Interviewer: The target is a bacterial HNH domain-containing protein: MARNHNTRSDGKRFDEATVEAVWKKGKPEPNFHYFRKDVCGASIGHHHYGDTSSTFGWEIDHKKPVAKGGTDDLSNLQPLQWENNWHKGDNWPNWDCRNKSQNLDIQHLTVSKEQ

The starting design is a 90-residue minibinder: MKKVKVNKRPNLLVFRSLKTPKIALIILSKKKKMYLPLIAEREGKKVKSLAELPVKIKSMEEAVKKIRKELLKYFSEEEVEEIIEEVKKQ

Here is the predicted structure of the unmutated complex.
């Protein structure tokens, strides 16, 4: 039975405090205050929570999916770029990132191409 | 004659000045009705953020005015107009 992405185990929205706590689990981006990285290395934007129309959109992922008994405990939550989240689905414990490459890394997106 | 190089991705435009090491990223969140202009500068192999300005879109005209004002602190008028022209196409 499919659940909507980016929802608590009961299907309701995460509250703002939880969203902020999960955001802080992302790896900080040096020199870019509004960005962090998900576990796949994809950059995520603080202002783009829940935005599946943004390259830097992200969602709250249940590390162990709810469908497999995962809980809403903060220890089971992580920020995940939305394409990576949708690709993961309910796969656990083994799953693959959709966007593994550094091409979604904001540092790489800003580097001048000399040739 | 173009003054900036543009790289386009869904909801993200990257502009590189052809004369200076300045870079602008215009990140759009349609769902949040917000732009996040980020201005940066190349320093060797790394890039340093100079400004980050979240702009809510109450109207396209007002959003563009705020973005233009911030860009003018770092880019020439000609570069800014090229950036704005491309932003308006989105």
């Amino acid at each position: 039975m499919a659940r909507n992405h980016n929802t608590r185990s009961d299907g309701k929205r995460f509250d703002e405090a939880t969203v902020e706590a999960v955001w802080k689990k992302g790896k900080p981006e040096p020199n870019f205050h509004y960005f962090r990285k998900d576990v796949c290395g994809a950059s995520i934007g603080h202002h783009h929570y829940g935005d599946t129309s943004s390259t830097f959109g992200w969602e709250i992922d249940h590390k162990k999916p709810v469908a497999k008994g995962g809980t809403d405990d903060l220890s089971n939550l992580q920020p995940l770029q939305w394409e990576n989240n949708w690709h993961k689905g309910d796969n656990w414990p083994n799953w693959d990132c959709r966007n593994k490459s550094q091409n979604l890394d904001i540092q790489h997106l800003t580097v001048s191409k000399e040739q | 004659m173009k003054k900036v190089k543009v790289n386009k991705r869904p909801n993200l435009l990257v502009f590189r000045s052809l004369k200076t090491p300045k870079i602008a990223l215009i990140i759009l969140s349609k769902k949040k009705k917000m732009y996040l202009p980020l201005i940066a500068e190349r320093e060797g192999k790394k890039v340093k953020s100079l400004a980050e300005l979240p702009v809510k879109i109450k109207s396209m005209e007002e959003a563009v005015k705020k973005i233009r004002k911030e860009l003018l602190k770092y880019f020439s008028e000609e570069e800014v107009e090229e950036i704005i022209e491309e932003v308006k196409k989105q």

How does it sit?

Designer: Its strands lie across an aromatic patch. Binder Ile27, Leu36 and Leu38 gather around target Phe35, while binder Leu12, Leu25 and Val47 meet the target's helical stretch around Leu109 and Thr110. Binder Lys31 and Glu52 hydrogen-bond to the backbone of target loops. These structures and all the outcomes are model predictions, so experiments might show something different.

Interviewer: What happens with p.Asn11Arg and p.Glu52Leu?

Designer: Binder Asn11 hydrogen-bonds to the backbone of target Ser53, and Glu52 to that of target His33 and Tyr34. The variant is a poorer predicted binder. It has no reliable placement. Leucine's side chain cannot supply those bonds, but either substitution could be responsible.

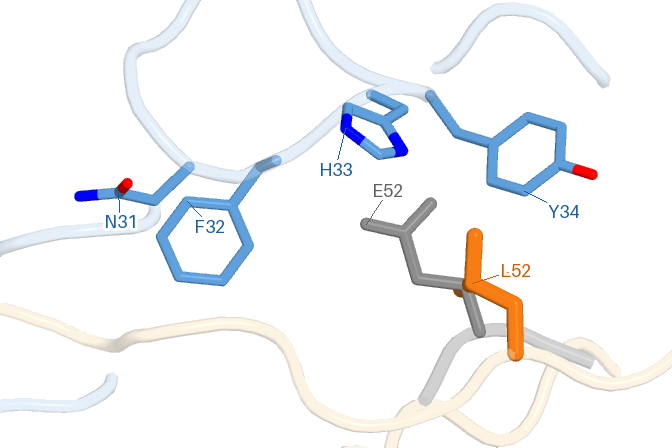
Substitution p.Glu52Leu, overlaid on the earlier pose near target His33 and Tyr34, with the old side chain gray, the new orange and target residues blue. Each close-up shows one of several predicted models, with close polar atoms joined by dashes; the discussion ignores those that don't recur across predictions.

Interviewer: And p.Ser29Asn with p.Gln90Leu?

Designer: Binder Ser29 rests against target His48 and hydrogen-bonds to Asp51; binder Gln90 has no lasting contact. The modelled interaction gets weaker. The pose is uncertain, though position 29, being at the interface, is the likelier cause.

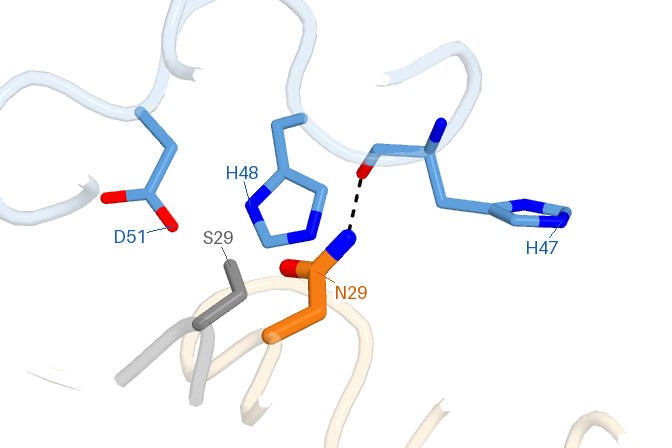
Substitution p.Ser29Asn beside target His47, His48 and Asp51.

Interviewer: What about p.Lys30Asn?

Designer: This loop lysine only grazes target Asp51 and Ser53. The substitution is predicted to be harmless, but the starting design remains the incumbent. The asparagine settles against target Ser53 and binder Pro37 meets target Phe35, apparently adding little.

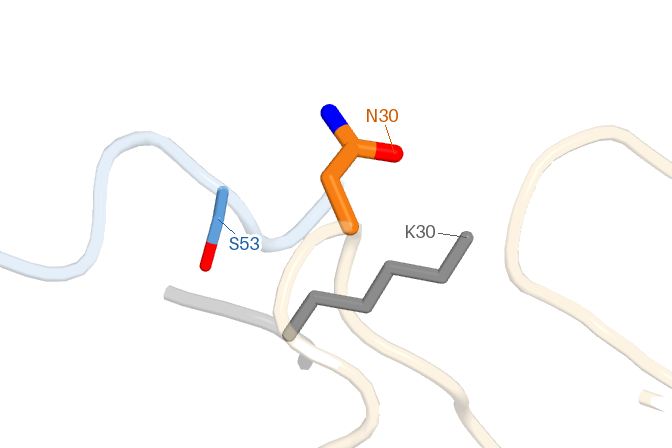
Substitution p.Lys30Asn beside target Ser53.

Interviewer: Next come p.Ser29Ala, p.Lys31Ile and p.Pro54Glu.

Designer: Binder Ser29 touches target His48 and Asp51, Lys31 bonds to the backbone of target Gly50, and Pro54 lies against target Tyr34 and His47. Together the substitutions are predicted to be very harmful. No dependable pose emerges, and their effects cannot be separated.

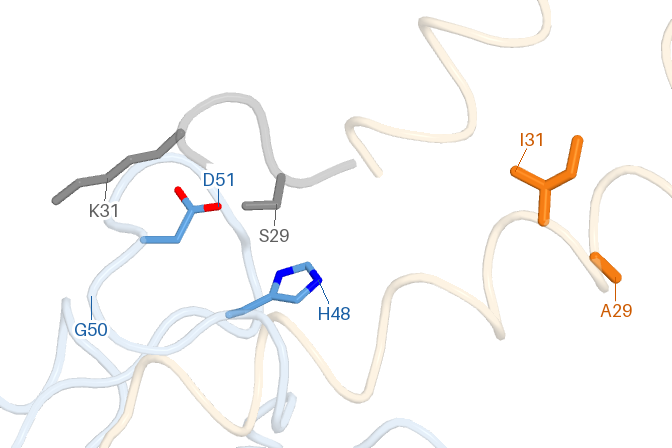
Substitutions p.Ser29Ala and p.Lys31Ile, overlaid on the earlier pose near target His48, Gly50 and Asp51.

Interviewer: How do p.Asn11Gly and p.Lys32Ser fare?

Designer: Both are in binder loops: Asn11 bonds to target Ser53, and Lys32 brushes target His47, Tyr49 and Asp51. This is a better predicted binder and becomes the incumbent. Gly11 hardly contacts the target, but Ser32 hydrogen-bonds to the backbone of target His47, and binder Pro10 pairs backbones with target Thr55. Glycine's flexibility and serine's short reach may let the loops sit closer.

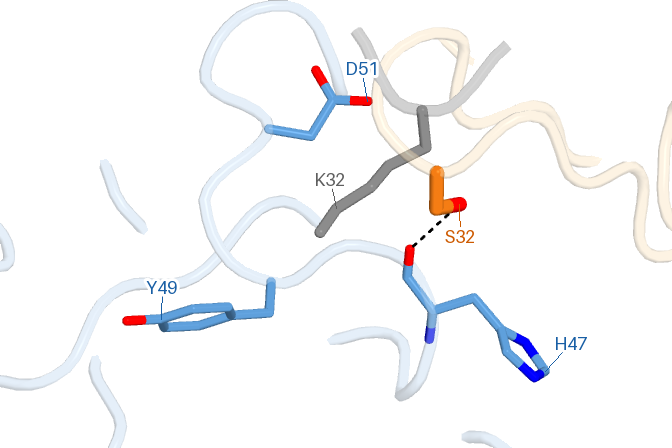
Substitution p.Lys32Ser beside target His47, Tyr49 and Asp51.

Interviewer: What of p.Gly11Asn, p.Ser29Thr and p.Ser59Thr?

Designer: Binder Gly11 skims target Ser53, Ser29 still meets target His48 and Asp51, and Ser59 has no steady partner. The modelled interaction gets much weaker, leaving no trustworthy pose. Restoring asparagine may undo the loop's fit, or branched threonine may crowd position 29.

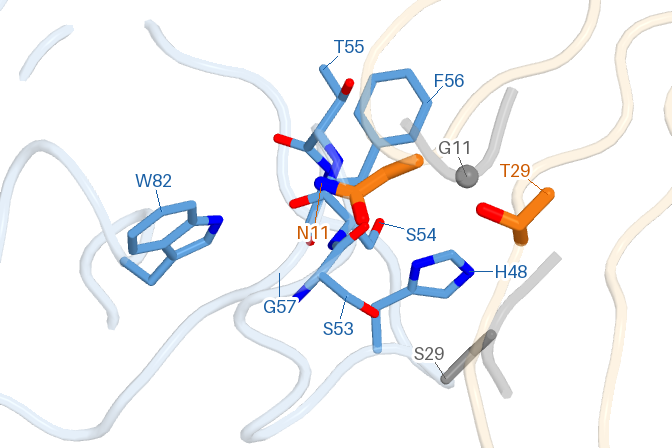
Substitutions p.Ser29Thr and p.Gly11Asn, overlaid on the earlier pose near target His48, Ser53 and Thr55.

Interviewer: And p.Phe15Ala, p.Ser29Ala and p.Leu36Ile?

Designer: All lie in binder strands. Phe15 has no stable target contact, Ser29 meets target His48 and Asp51, and Leu36 covers target Tyr34 and Phe35. The combination is predicted to be helpful and is carried forward. Ala29 nestles against target His47 and His48, Ile36 against target Phe35 and His47, and binder Leu28 gains a backbone bond to target His48. Binder Arg9 and Leu12 leave target Leu109. A closer fit around the histidines may outweigh the losses, though no single substitution can take credit.

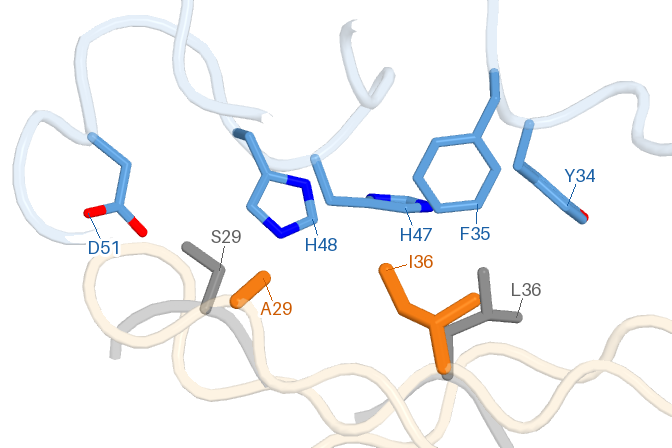
Substitutions p.Ser29Ala and p.Leu36Ile among target Tyr34, Phe35, His47 and His48.

Interviewer: What does p.Ala29Asn do alone?

Designer: It replaces the methyl group lying against target His47 and His48, and gives a poorer predicted binder. The asparagine hydrogen-bonds to target Asp51 and Ser53, but the pose shifts, and binder Leu28 and Ser32 lose their bonds to the histidines. The larger side chain probably gains its bonds at its neighbours' expense.

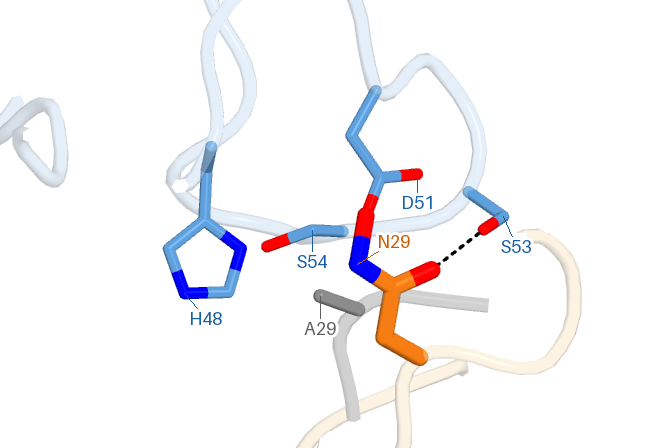
Substitution p.Ala29Asn beside target His48, Asp51 and Ser53.

Interviewer: How about p.Lys31Leu with p.Arg42Ala?

Designer: Binder Lys31 bonds to target Gly50 and Asp51, while Arg42 only just reaches target Thr110. The pair is predicted to be very harmful, and the placement becomes uncertain. Losing a positive, hydrogen-bonding side chain beside an aspartate seems the likelier cause.

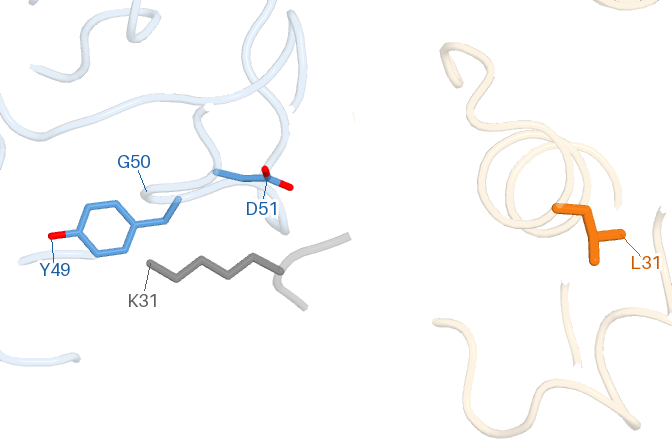
Substitution p.Lys31Leu, overlaid on the earlier pose near target Tyr49, Gly50 and Asp51.

Interviewer: Next are p.Leu13Ile and p.Leu38Tyr.

Designer: Binder Leu13 makes no consistent contact; Leu38 sits on target Phe32 and Phe35. Predicted binding is about the same, so the incumbent stays. Tyr38 bonds to the backbone of target Asn31 and touches Phe32 and Tyr34, and the binder gains contacts around the target helix. These may merely offset leaving target Phe35.

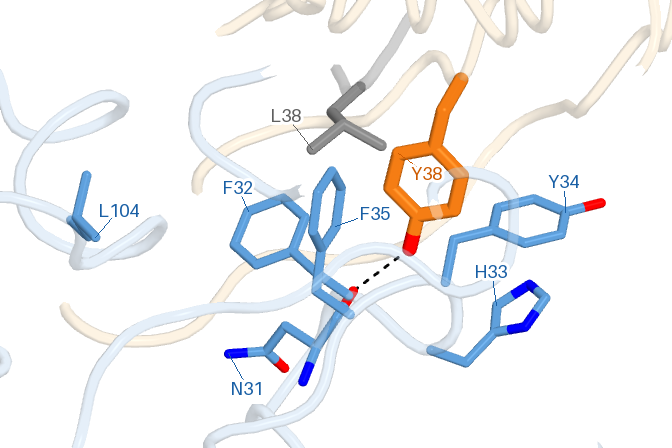
Substitution p.Leu38Tyr among target Asn31, Phe32, Tyr34 and Phe35.

Interviewer: And p.Arg16Tyr with p.Ile27Asp?

Designer: Binder Arg16 grazes target Ser112, and Ile27 presses against target Phe35 and Phe56. The modelled interaction gets weaker. Tyr16 bonds to the backbone of target Leu109 and Asp27 to target His48, while binder Leu28 loses its bond. Trading hydrophobic contact with the phenylalanines for a charge is plausibly costly, although the trial does not isolate it.

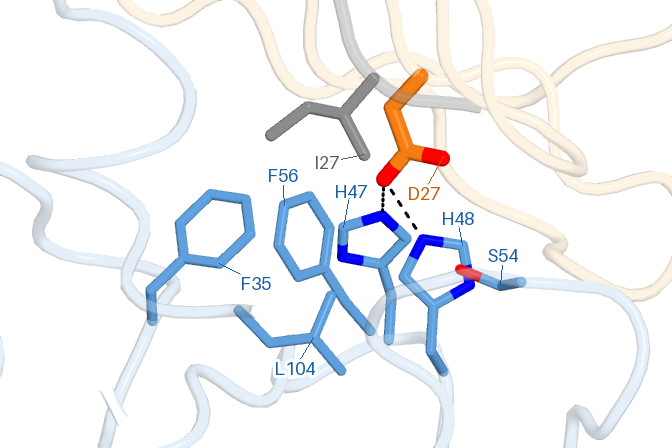
Substitution p.Ile27Asp among target Phe35, His48 and Phe56.

Interviewer: What happens with p.Ala40Ser?

Designer: This strand alanine lightly touches target Phe32. The modelled interaction gets stronger, making this the incumbent. The serine only brushes target Phe32 and Thr110, so its own contacts do not explain the gain. The effect may be indirect: binder Arg9 and Leu12 return to target Leu109, and binder Arg16 bonds to the backbone of target Thr110.

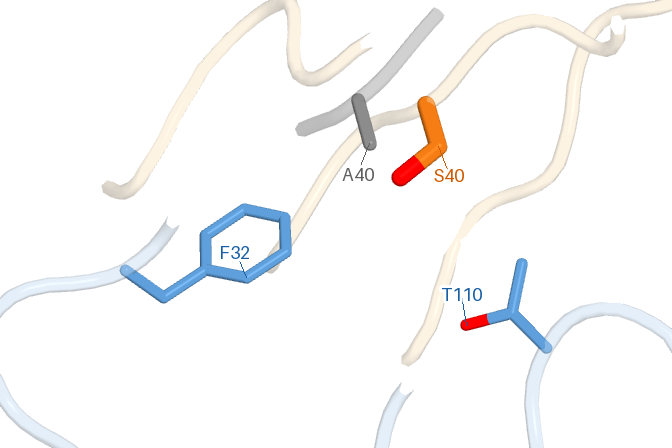
Substitution p.Ala40Ser beside target Phe32 and Thr110.

Interviewer: And p.Lys5Glu?

Designer: Binder Lys5, in the first strand, has no regular target partner. Reversing its charge is predicted to be harmful. The glutamate bonds to the backbone of target Lys113, but the pose moves: binder Pro10 loses a bond to target Thr55, and binder Leu12 and Arg16 lose contacts with target Leu109. The new attraction may draw the binder out of a better position.

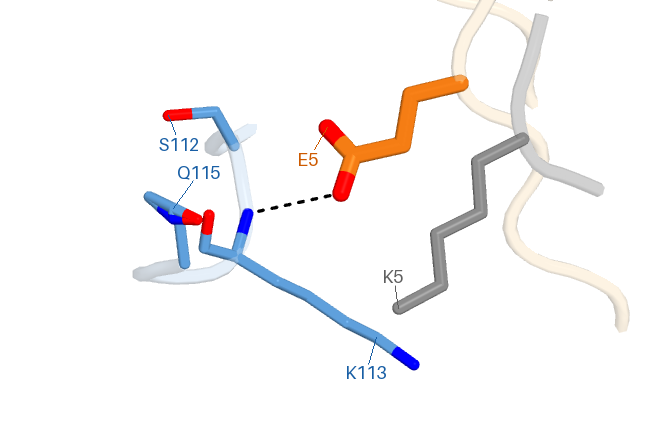
Substitution p.Lys5Glu beside target Ser112, Lys113 and Gln115.

Interviewer: What about p.Leu12Ile and p.Met34Trp?

Designer: Binder Leu12 contacts target Phe56 and Leu109, and Met34 lies on target His47. The modelled interaction is essentially unchanged, and neither is kept. Both new side chains retain those partners, suggesting some freedom in hydrophobic shape. Elsewhere, binder Pro10 loses its bonds to target Thr55, perhaps balanced by gains such as binder Leu25 meeting target Ile106.

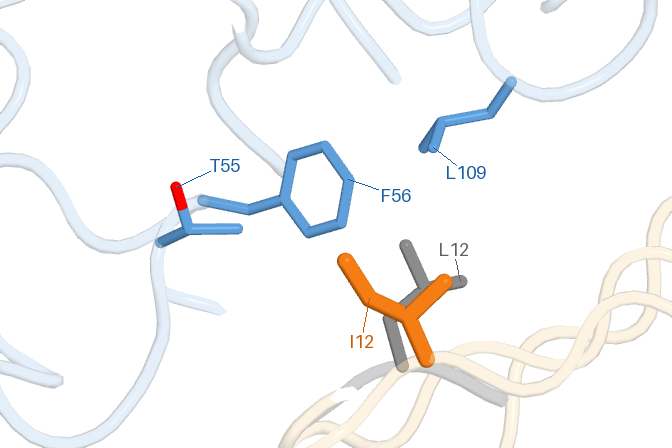
Substitution p.Leu12Ile beside target Thr55, Phe56 and Leu109.

Interviewer: How do p.Lys30Leu, p.Ser32Gln and p.Ser49Leu fare?

Designer: Binder Lys30 bonds through its backbone to target Asp51, Ser32 bonds to target His47, and Ser49 bonds to the backbone of target Asn31 while touching Phe32. The result is a far poorer predicted binder. Gln32 keeps its bond, but Leu30 disengages, Leu49 scarcely reaches the target, and binder Ile36 leaves target Phe35. Losing the small hydroxyl side chain at 49 may contribute.

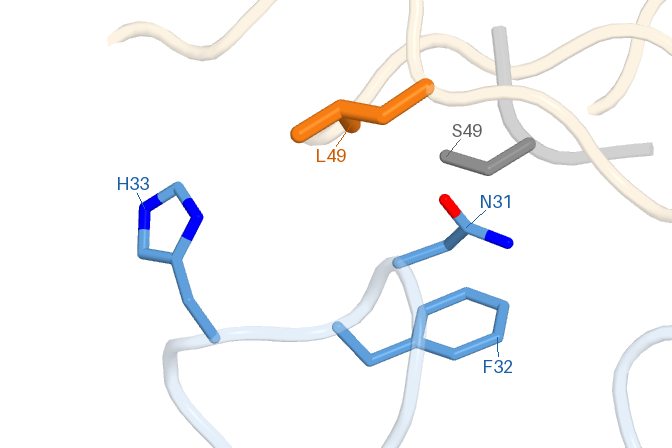
Substitution p.Ser49Leu beside target Asn31, Phe32 and His33.

Interviewer: Next come p.Pro10Asn, p.Lys30His and p.Glu52Ile.

Designer: The backbones of binder Pro10 and Lys30 bond to target Thr55 and Asp51, respectively. Binder Glu52 lies along target Phe32, His33 and Tyr34, hydrogen-bonding to the latter two. The modelled interaction gets far weaker, with no convincing pose. Isoleucine cannot reproduce glutamate's bonds, though the other substitutions may matter too.

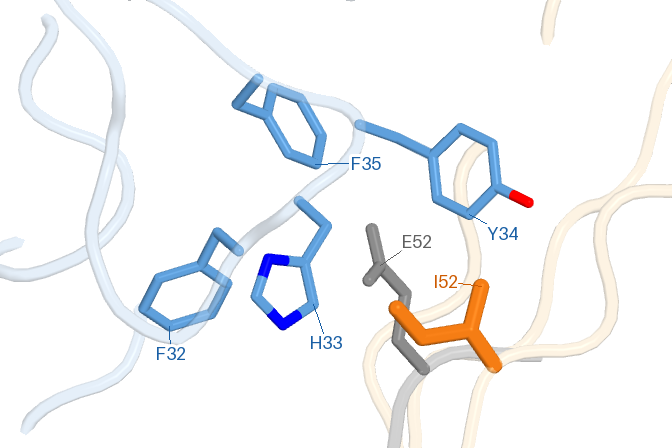
Substitution p.Glu52Ile beside target Phe32, His33 and Tyr34.

Interviewer: And p.Lys30Glu with p.Glu52Gly?

Designer: Again, binder Lys30 meets target Asp51, and Glu52 grips the loop around target His33. This pair is predicted to be very harmful. Glu30 makes no steady contact, Gly52 merely skims target Tyr34, and binder Ile36 and Ser49 lose their phenylalanine contacts. Glycine probably removes an anchor, and Glu30 may also repel target Asp51.

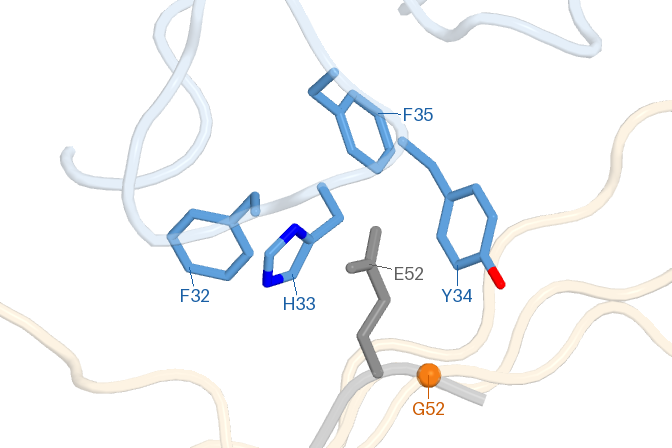
Substitution p.Glu52Gly beside target Phe32, His33 and Tyr34.

Interviewer: Which design is best overall?

Designer: The one carrying p.Asn11Gly, p.Phe15Ala, p.Ser29Ala, p.Lys32Ser, p.Leu36Ile and p.Ala40Ser. It is a far better predicted binder than the start, with a confidently modelled interface: MKKVKVNKRPGLLVARSLKTPKIALIILAKKSKMYIPLISEREGKKVKSLAELPVKIKSMEEAVKKIRKELLKYFSEEEVEEIIEEVKKQ

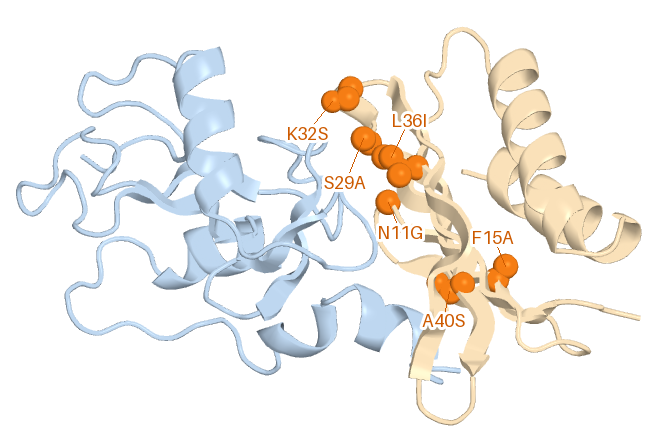
The whole final complex, with the target pale blue, the binder pale orange and side chains that differ from the start as orange spheres.

Interviewer: What does this target want from a binder?

Designer: The predictions favor hydrophobic side chains at binder positions 12, 27, 36 and 38, covering target Phe32, Phe35, Phe56 and Leu109. Around them, they favor hydrogen bonds to the target backbone from binder Arg16, Lys31, Ser32, Ser49 and Glu52, and small residues at 11, 29 and 40. Much of that rests on combined substitutions, so individual roles remain inferences.

They disfavor asparagine at binder position 29 and glutamate at 5, and probably aspartate at 27 or nonpolar replacements at 31, 49 and 52. A new hydrogen bond appears to be a poor trade when it displaces the contacts around it.